Designing a nanobody against a cupin domain protein

The target is a cupin type-2 domain-containing protein from Actinomycetaceae: MTTHDTFVLRRNADMQREAREHMRDGAGTVHLTHILKPEEMFGRGRMFSEITLQPGESIGVHDHQGESEFYYILAGRGTYAVDDETFEVAAGDLTVVPDHHRHGIENTGDEPLVFIALILFTDDHE

The starting binder is a nanobody (VHH) of 122 residues: QVQLVESGGGVVQAGGSLRLSCAASGSTDSILVTAWYRQAPGNVRRLVAAIIMSDGRTNYEDSVRGRFTISRDNAENTVSLQMNSLKPEDTAIYYCNVLNYDPDDDSATRSWGQGTQVTVSS

Every structure and outcome here comes from prediction, and none from measurement. Residues are numbered sequentially along each chain, without an antibody numbering scheme.

The site on the target includes a helical stretch from Pro38 to Glu40, a loop from Phe42 to Gly45, and the strand residues Arg20, Arg46 and Phe121. In the starting model, target Phe42 is surrounded by binder Val33 from CDR1 and Ala50, Ile52, Arg57 and Asn59 from CDR2. The binder's CDR3 reaches the strand residues through Leu99, Asp106 and Arg110. Each variant is made from the current lead, the best binder so far, and compared with it.

1. The change p.Arg57His seems to hurt predicted binding badly. In the starting design, this CDR2 arginine forms a salt bridge with target Glu40 and lies against target Phe42. With histidine, the model cannot place the binder reliably. Histidine is shorter and mostly uncharged, so it probably lacks both the reach and the charge to pair with the glutamate. Arg57 stays.

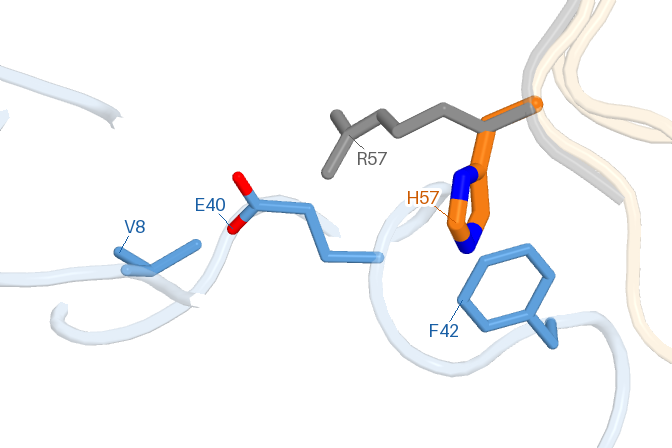
Binder p.Arg57His laid onto the earlier pose, with the old side chain in gray, the new one in orange, and target Val8, Glu40 and Phe42 in blue. Throughout, dashed lines are the polar contacts of just the one model drawn; the description keeps to bonds found in a majority of the models.

2. If the binder is given p.Ile52Leu, it is predicted to bind far worse. Ile52, in CDR2, rests against target Glu39 and Phe42, whereas the leucine variant yields no trustworthy pose. These side chains have the same size and similar hydrophobicity but branch at different carbons, which suggests that exact shape matters here. The change is dropped.

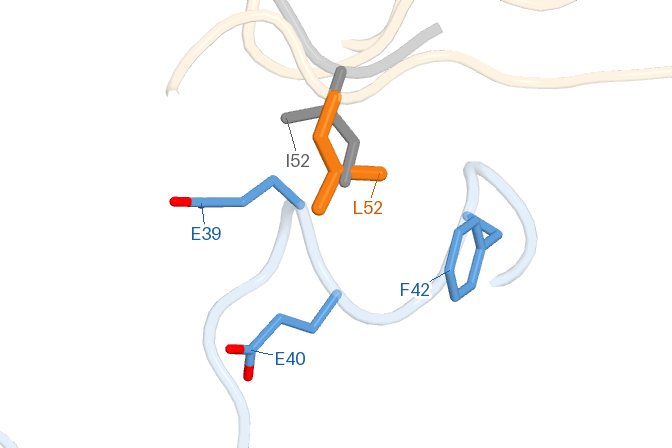
Binder p.Ile52Leu beside target Glu39, Glu40 and Phe42.

3. The model says p.Val33Ser greatly weakens the interface. This CDR1 valine also contacts target Glu39 and Phe42, and with serine the binder's placement becomes uncertain. A small polar side chain presumably covers the aromatic ring less well than valine's methyl groups do. The starting design remains the current lead.

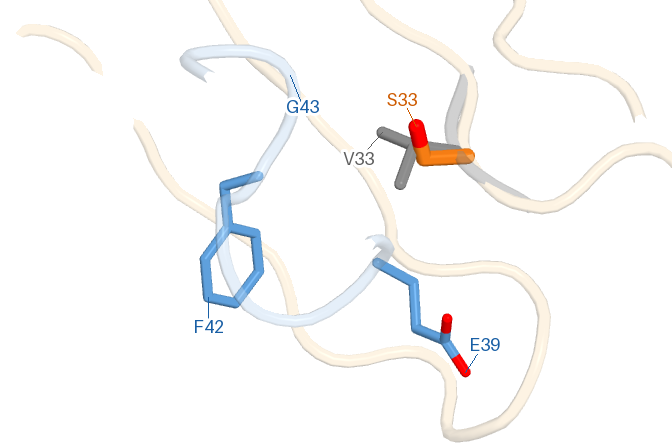
Binder p.Val33Ser laid onto the earlier pose, with target Glu39, Phe42 and Gly43.

4. Per the model, p.Asn59Arg probably does little to affinity. Old and new side chains both touch target Phe42 from CDR2, but arginine brings a positive charge near target Arg44. Elsewhere, binder Asp106 trades its backbone hydrogen bond to target Arg20 for a salt bridge, and binder Leu99 leaves target Pro38. Gains and costs may cancel, and the change is not kept.

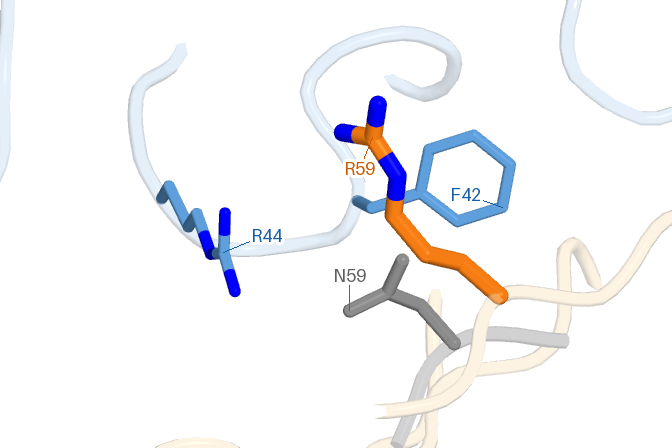
Binder p.Asn59Arg beside target Phe42 and Arg44.

5. The p.Asp106Gly variant is expected to show weaker binding than the current lead. Asp106, in CDR3, lies against target Arg20 and makes a backbone hydrogen bond with it, while glycine only grazes target Glu18 and Arg20. Binder Leu32 and Ala108 gain contact with target Pro38, but binder Arg57 loses its salt bridge to target Glu40. Glycine may loosen the loop, besides removing a charge suited to the nearby arginine. Asp106 stays.

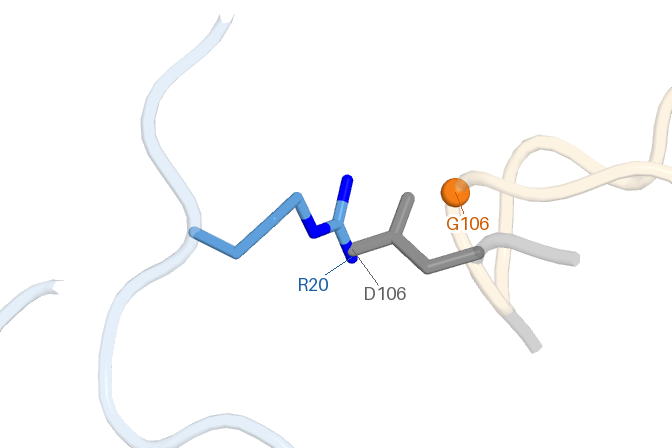
Binder p.Asp106Gly beside target Arg20.

6. The change p.Asn59Leu seems to help predicted binding. Leucine keeps the contact with target Phe42 and plausibly offers the ring a better, nonpolar surface than an amide does. Binder Tyr101 now meets target Pro38 and Arg46, and binder Asp106 swaps its backbone hydrogen bond to target Arg20 for a salt bridge. Binder Tyr37 loses its hydrogen bond to the backbone of target Gly43, and binder Leu99 leaves target Pro38. This variant becomes the current lead.

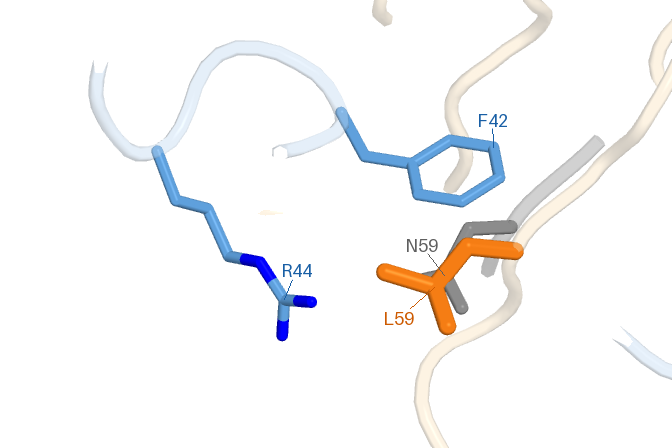
Binder p.Asn59Leu beside target Phe42 and Arg44.

7. If the binder is given p.Leu32Gly, it is predicted to bind better. Leu32, in CDR1, presses on target Glu39, which glycine hardly reaches, and the pose shifts. Binder Tyr101 now contacts that glutamate, and binder Asp106 moves its packing from target Arg20 to target Arg24. In exchange, binder Ala50 and Arg110 come away from target Phe42 and Phe121 respectively, and binder Arg57 nears the like charge of target Arg10. Removing bulk may let the binder settle better, though the contacts alone do not establish this. The change is carried forward with Leu59.

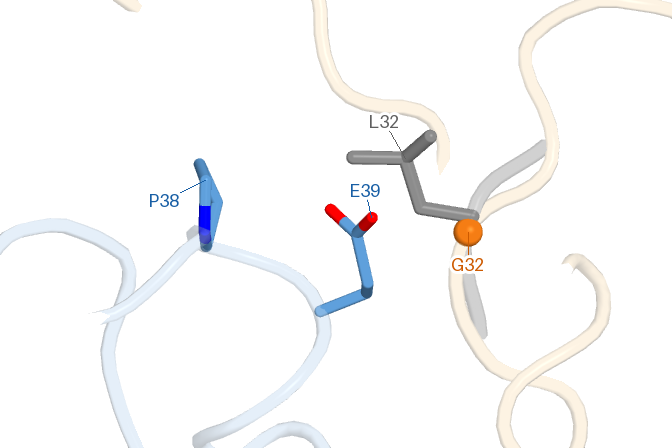
Binder p.Leu32Gly beside target Pro38 and Glu39.

8. The model says p.Ser54Glu leaves the interface about as strong as before. This CDR2 serine only brushes target Glu39. Glutamate forms a salt bridge with target Lys37 but also sits near the negative charge of target Glu39, so attraction and repulsion may offset each other. Ser54 stays.

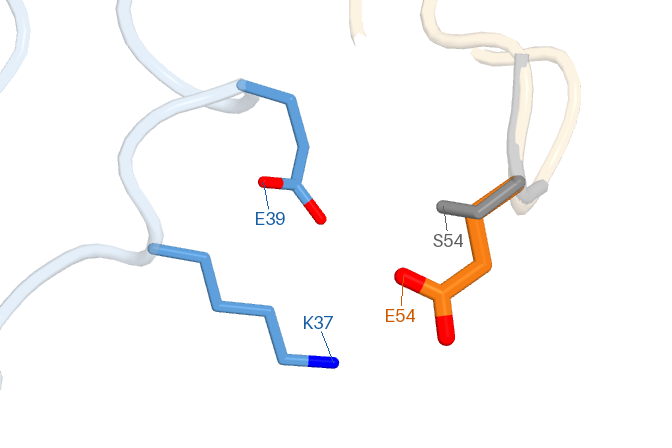
Binder p.Ser54Glu beside target Lys37 and Glu39.

9. Per the model, p.Leu99Thr probably boosts affinity. In the current lead, this CDR3 leucine touches target Gly43 and Phe121, and threonine keeps only the latter contact. Around it, binder Val33 reaches target Gly43, binder Ala50 returns to target Phe42, and binder Tyr101 hydrogen bonds to the backbone of target Pro38. The smaller residue may let these neighbours close in. That appears to outweigh losing the salt bridge from binder Asp106 to target Arg20 and the backbone hydrogen bonds joining binder Ala108 to target His125 and binder Arg110 to target Gly43. This variant becomes the current lead.

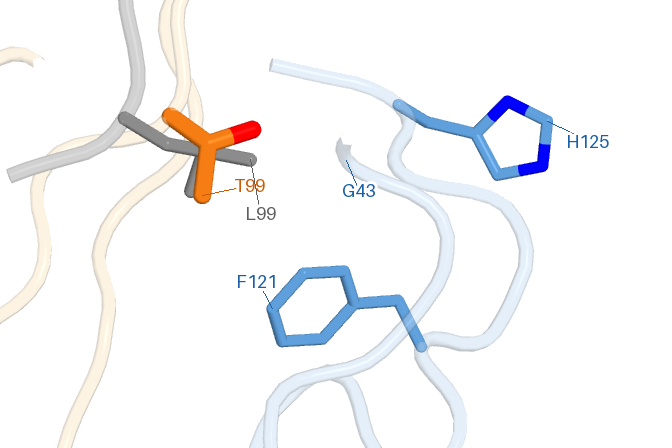
Binder p.Leu99Thr beside target Gly43, Phe121 and His125.

10. The p.Leu59Phe variant is expected to bind on par with the current lead. Phenylalanine still meets target Phe42 and also reaches target His4. In the binder's framework, Leu47 gains contact with target Arg44, while Arg65 loses a salt bridge to target Asp5. The position seems to accept a larger hydrophobic residue without benefiting from it, and Leu59 stays.

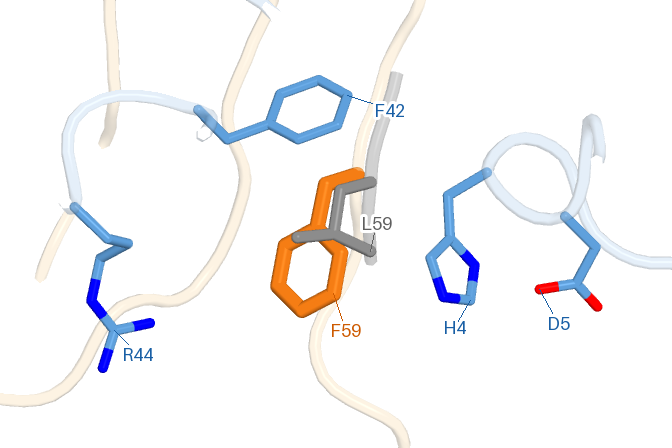
Binder p.Leu59Phe beside target His4, Asp5, Phe42 and Arg44.

11. The change p.Asp105Glu seems not to matter for predicted binding. Either acid at this CDR3 position only skims target Arg24, so the extra length probably has little to act on. Binder Arg110 loses a hydrogen bond to the backbone of target Thr122 at no evident cost. The change is not kept.

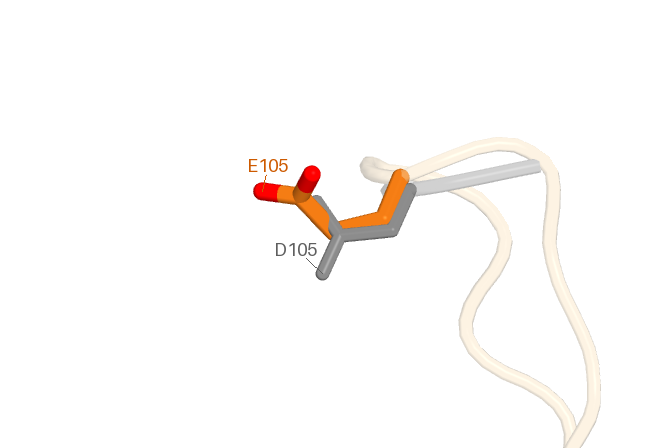
Binder p.Asp105Glu, with no target residue near enough to be drawn.

12. If the binder is given p.Thr99Trp, it is predicted to bind far worse. Tryptophan keeps the contact with target Phe121 and adds target Gly43 and His125, while binder Asp106 regains its salt bridge to target Arg20. However, binder Val33 leaves target Gly43, and binder Tyr101 loses its hydrogen bonds to the backbone of target Pro38 and Gly45. The large ring probably makes its own contacts by holding its neighbours away from the target. Thr99 stays.

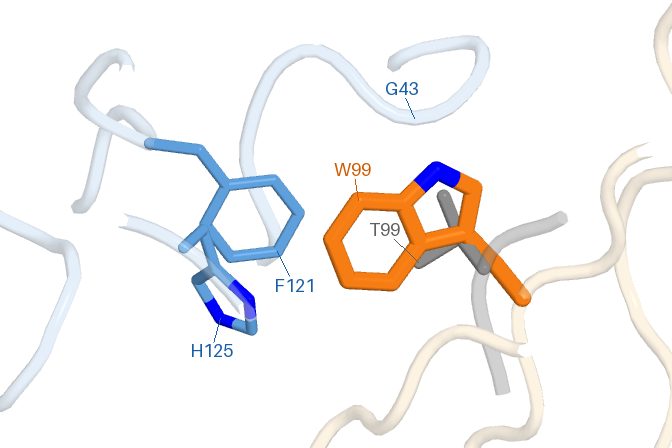
Binder p.Thr99Trp beside target Gly43, Phe121 and His125.

13. The model says p.Ile52Glu severely weakens the interface. Ile52 now lies against target Glu39, Glu40 and Phe42, and glutamate loses the Glu40 contact. Binder Arg57 also stops packing against target Glu40, while binder Asp55 comes near that like charge. The likely problem is an acid placed beside the target's acids, where a nonpolar group had covered the ring. The change is dropped.

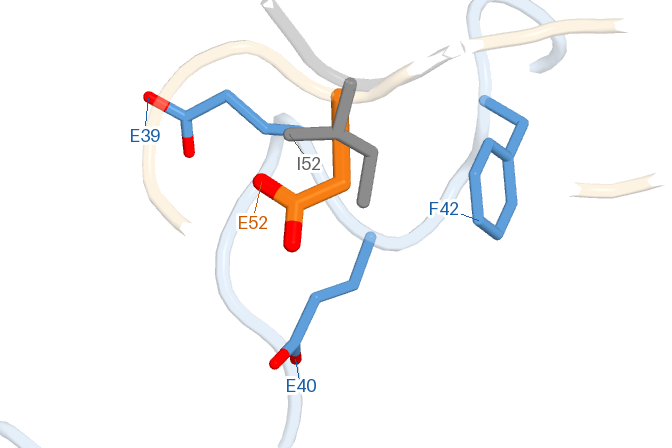
Binder p.Ile52Glu beside target Glu39, Glu40 and Phe42.

14. Per the model, p.Asn100Gln probably does not alter affinity. Neither amide at this CDR3 position makes a consistent contact with the target, which would explain the tolerance. Binder Arg110 again loses its hydrogen bond to the backbone of target Thr122 without apparent penalty. The current lead is unchanged.

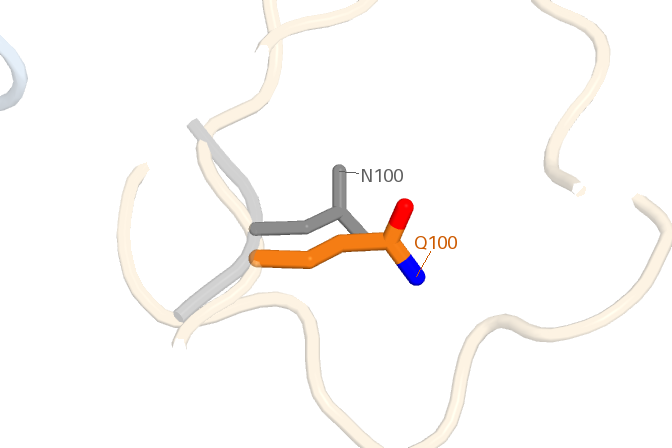
Binder p.Asn100Gln, with no target residue near enough to be drawn.

15. The p.Ala50Phe variant is expected to show much weaker binding than the current lead. Both residues touch target Phe42 from CDR2, and binder Asp106 even gains a salt bridge to target Arg20, so the contacts do not explain the drop. One possibility is that an added ring crowds the space around target Phe42. Ala50 stays.

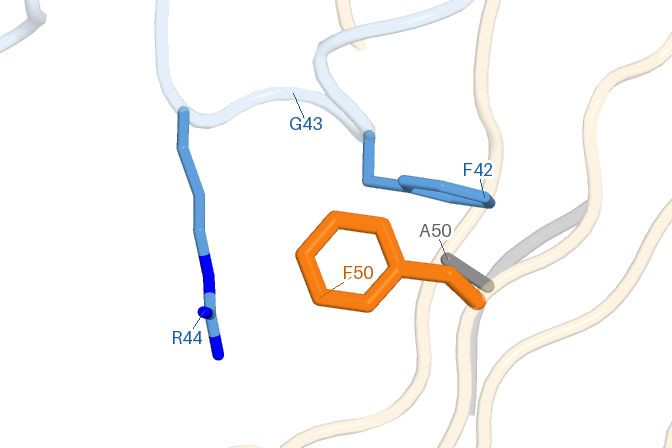
Binder p.Ala50Phe beside target Phe42, Gly43 and Arg44.

16. The change p.Thr99Val seems to make little difference to predicted binding. Valine keeps the contact with target Phe121 and adds target Gly43. Binder Arg110 gains a hydrogen bond to the backbone of target Gly66, as binder Tyr101 loses its bond to the backbone of target Gly45. Valine resembles threonine in shape but has no hydroxyl, which suggests that compact size matters more here than polarity. Thr99 is retained.

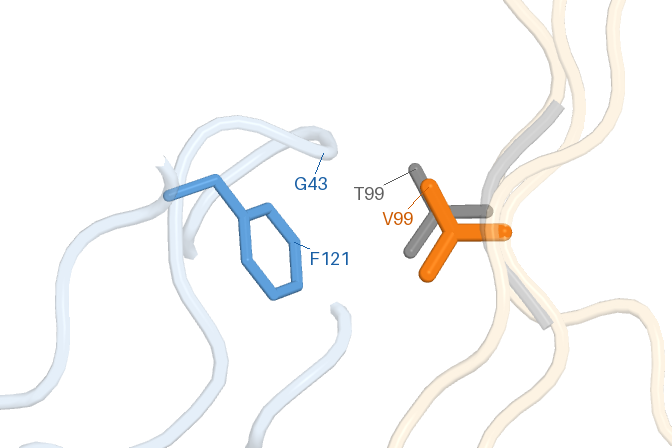
Binder p.Thr99Val beside target Gly43 and Phe121.

The best design overall is variant 9, carrying p.Leu32Gly/p.Asn59Leu/p.Leu99Thr. Its interface is modelled with confidence, and it is predicted to bind far better than the starting design.

Its sequence is: QVQLVESGGGVVQAGGSLRLSCAASGSTDSIGVTAWYRQAPGNVRRLVAAIIMSDGRTLYEDSVRGRFTISRDNAENTVSLQMNSLKPEDTAIYYCNVTNYDPDDDSATRSWGQGTQVTVSS

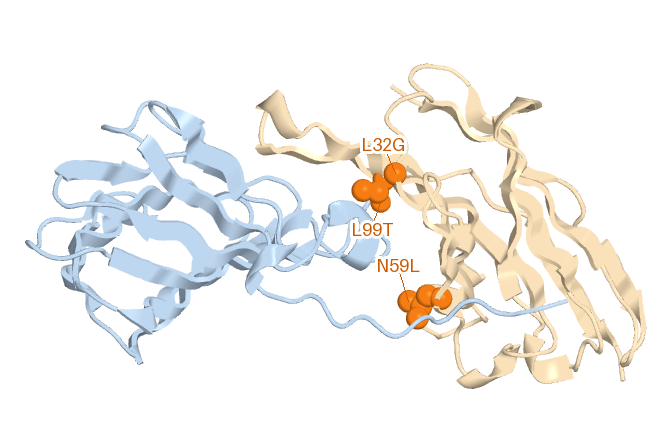
The whole final complex, with the target in pale blue, the binder in pale orange, and the side chains that differ from the start as orange spheres.

Against this target, the predictions favor a closely fitted, largely nonpolar pocket around target Phe42. On the binder, that means valine at 33, a small alanine at 50, isoleucine at 52, and a hydrophobic residue such as leucine or phenylalanine at 59. They also favor arginine at binder position 57 to pair with target Glu40, and glycine over leucine at binder position 32.

In CDR3, they favor a compact threonine or valine at 99 against target Phe121. In the final model, binder Tyr101 hydrogen bonds to the backbone of target Pro38 and Gly45, though no variant tests replacing it. Binder Asp106 pairs with target Arg24 and Arg46, so an acid looks worth keeping there. The changes tried at binder positions 54, 100 and 105 offer no predicted gain. The predictions argue against large aromatic residues at binder positions 50 and 99, serine at 33, histidine at 57, glycine at 106, and either an acid or the seemingly conservative leucine at 52.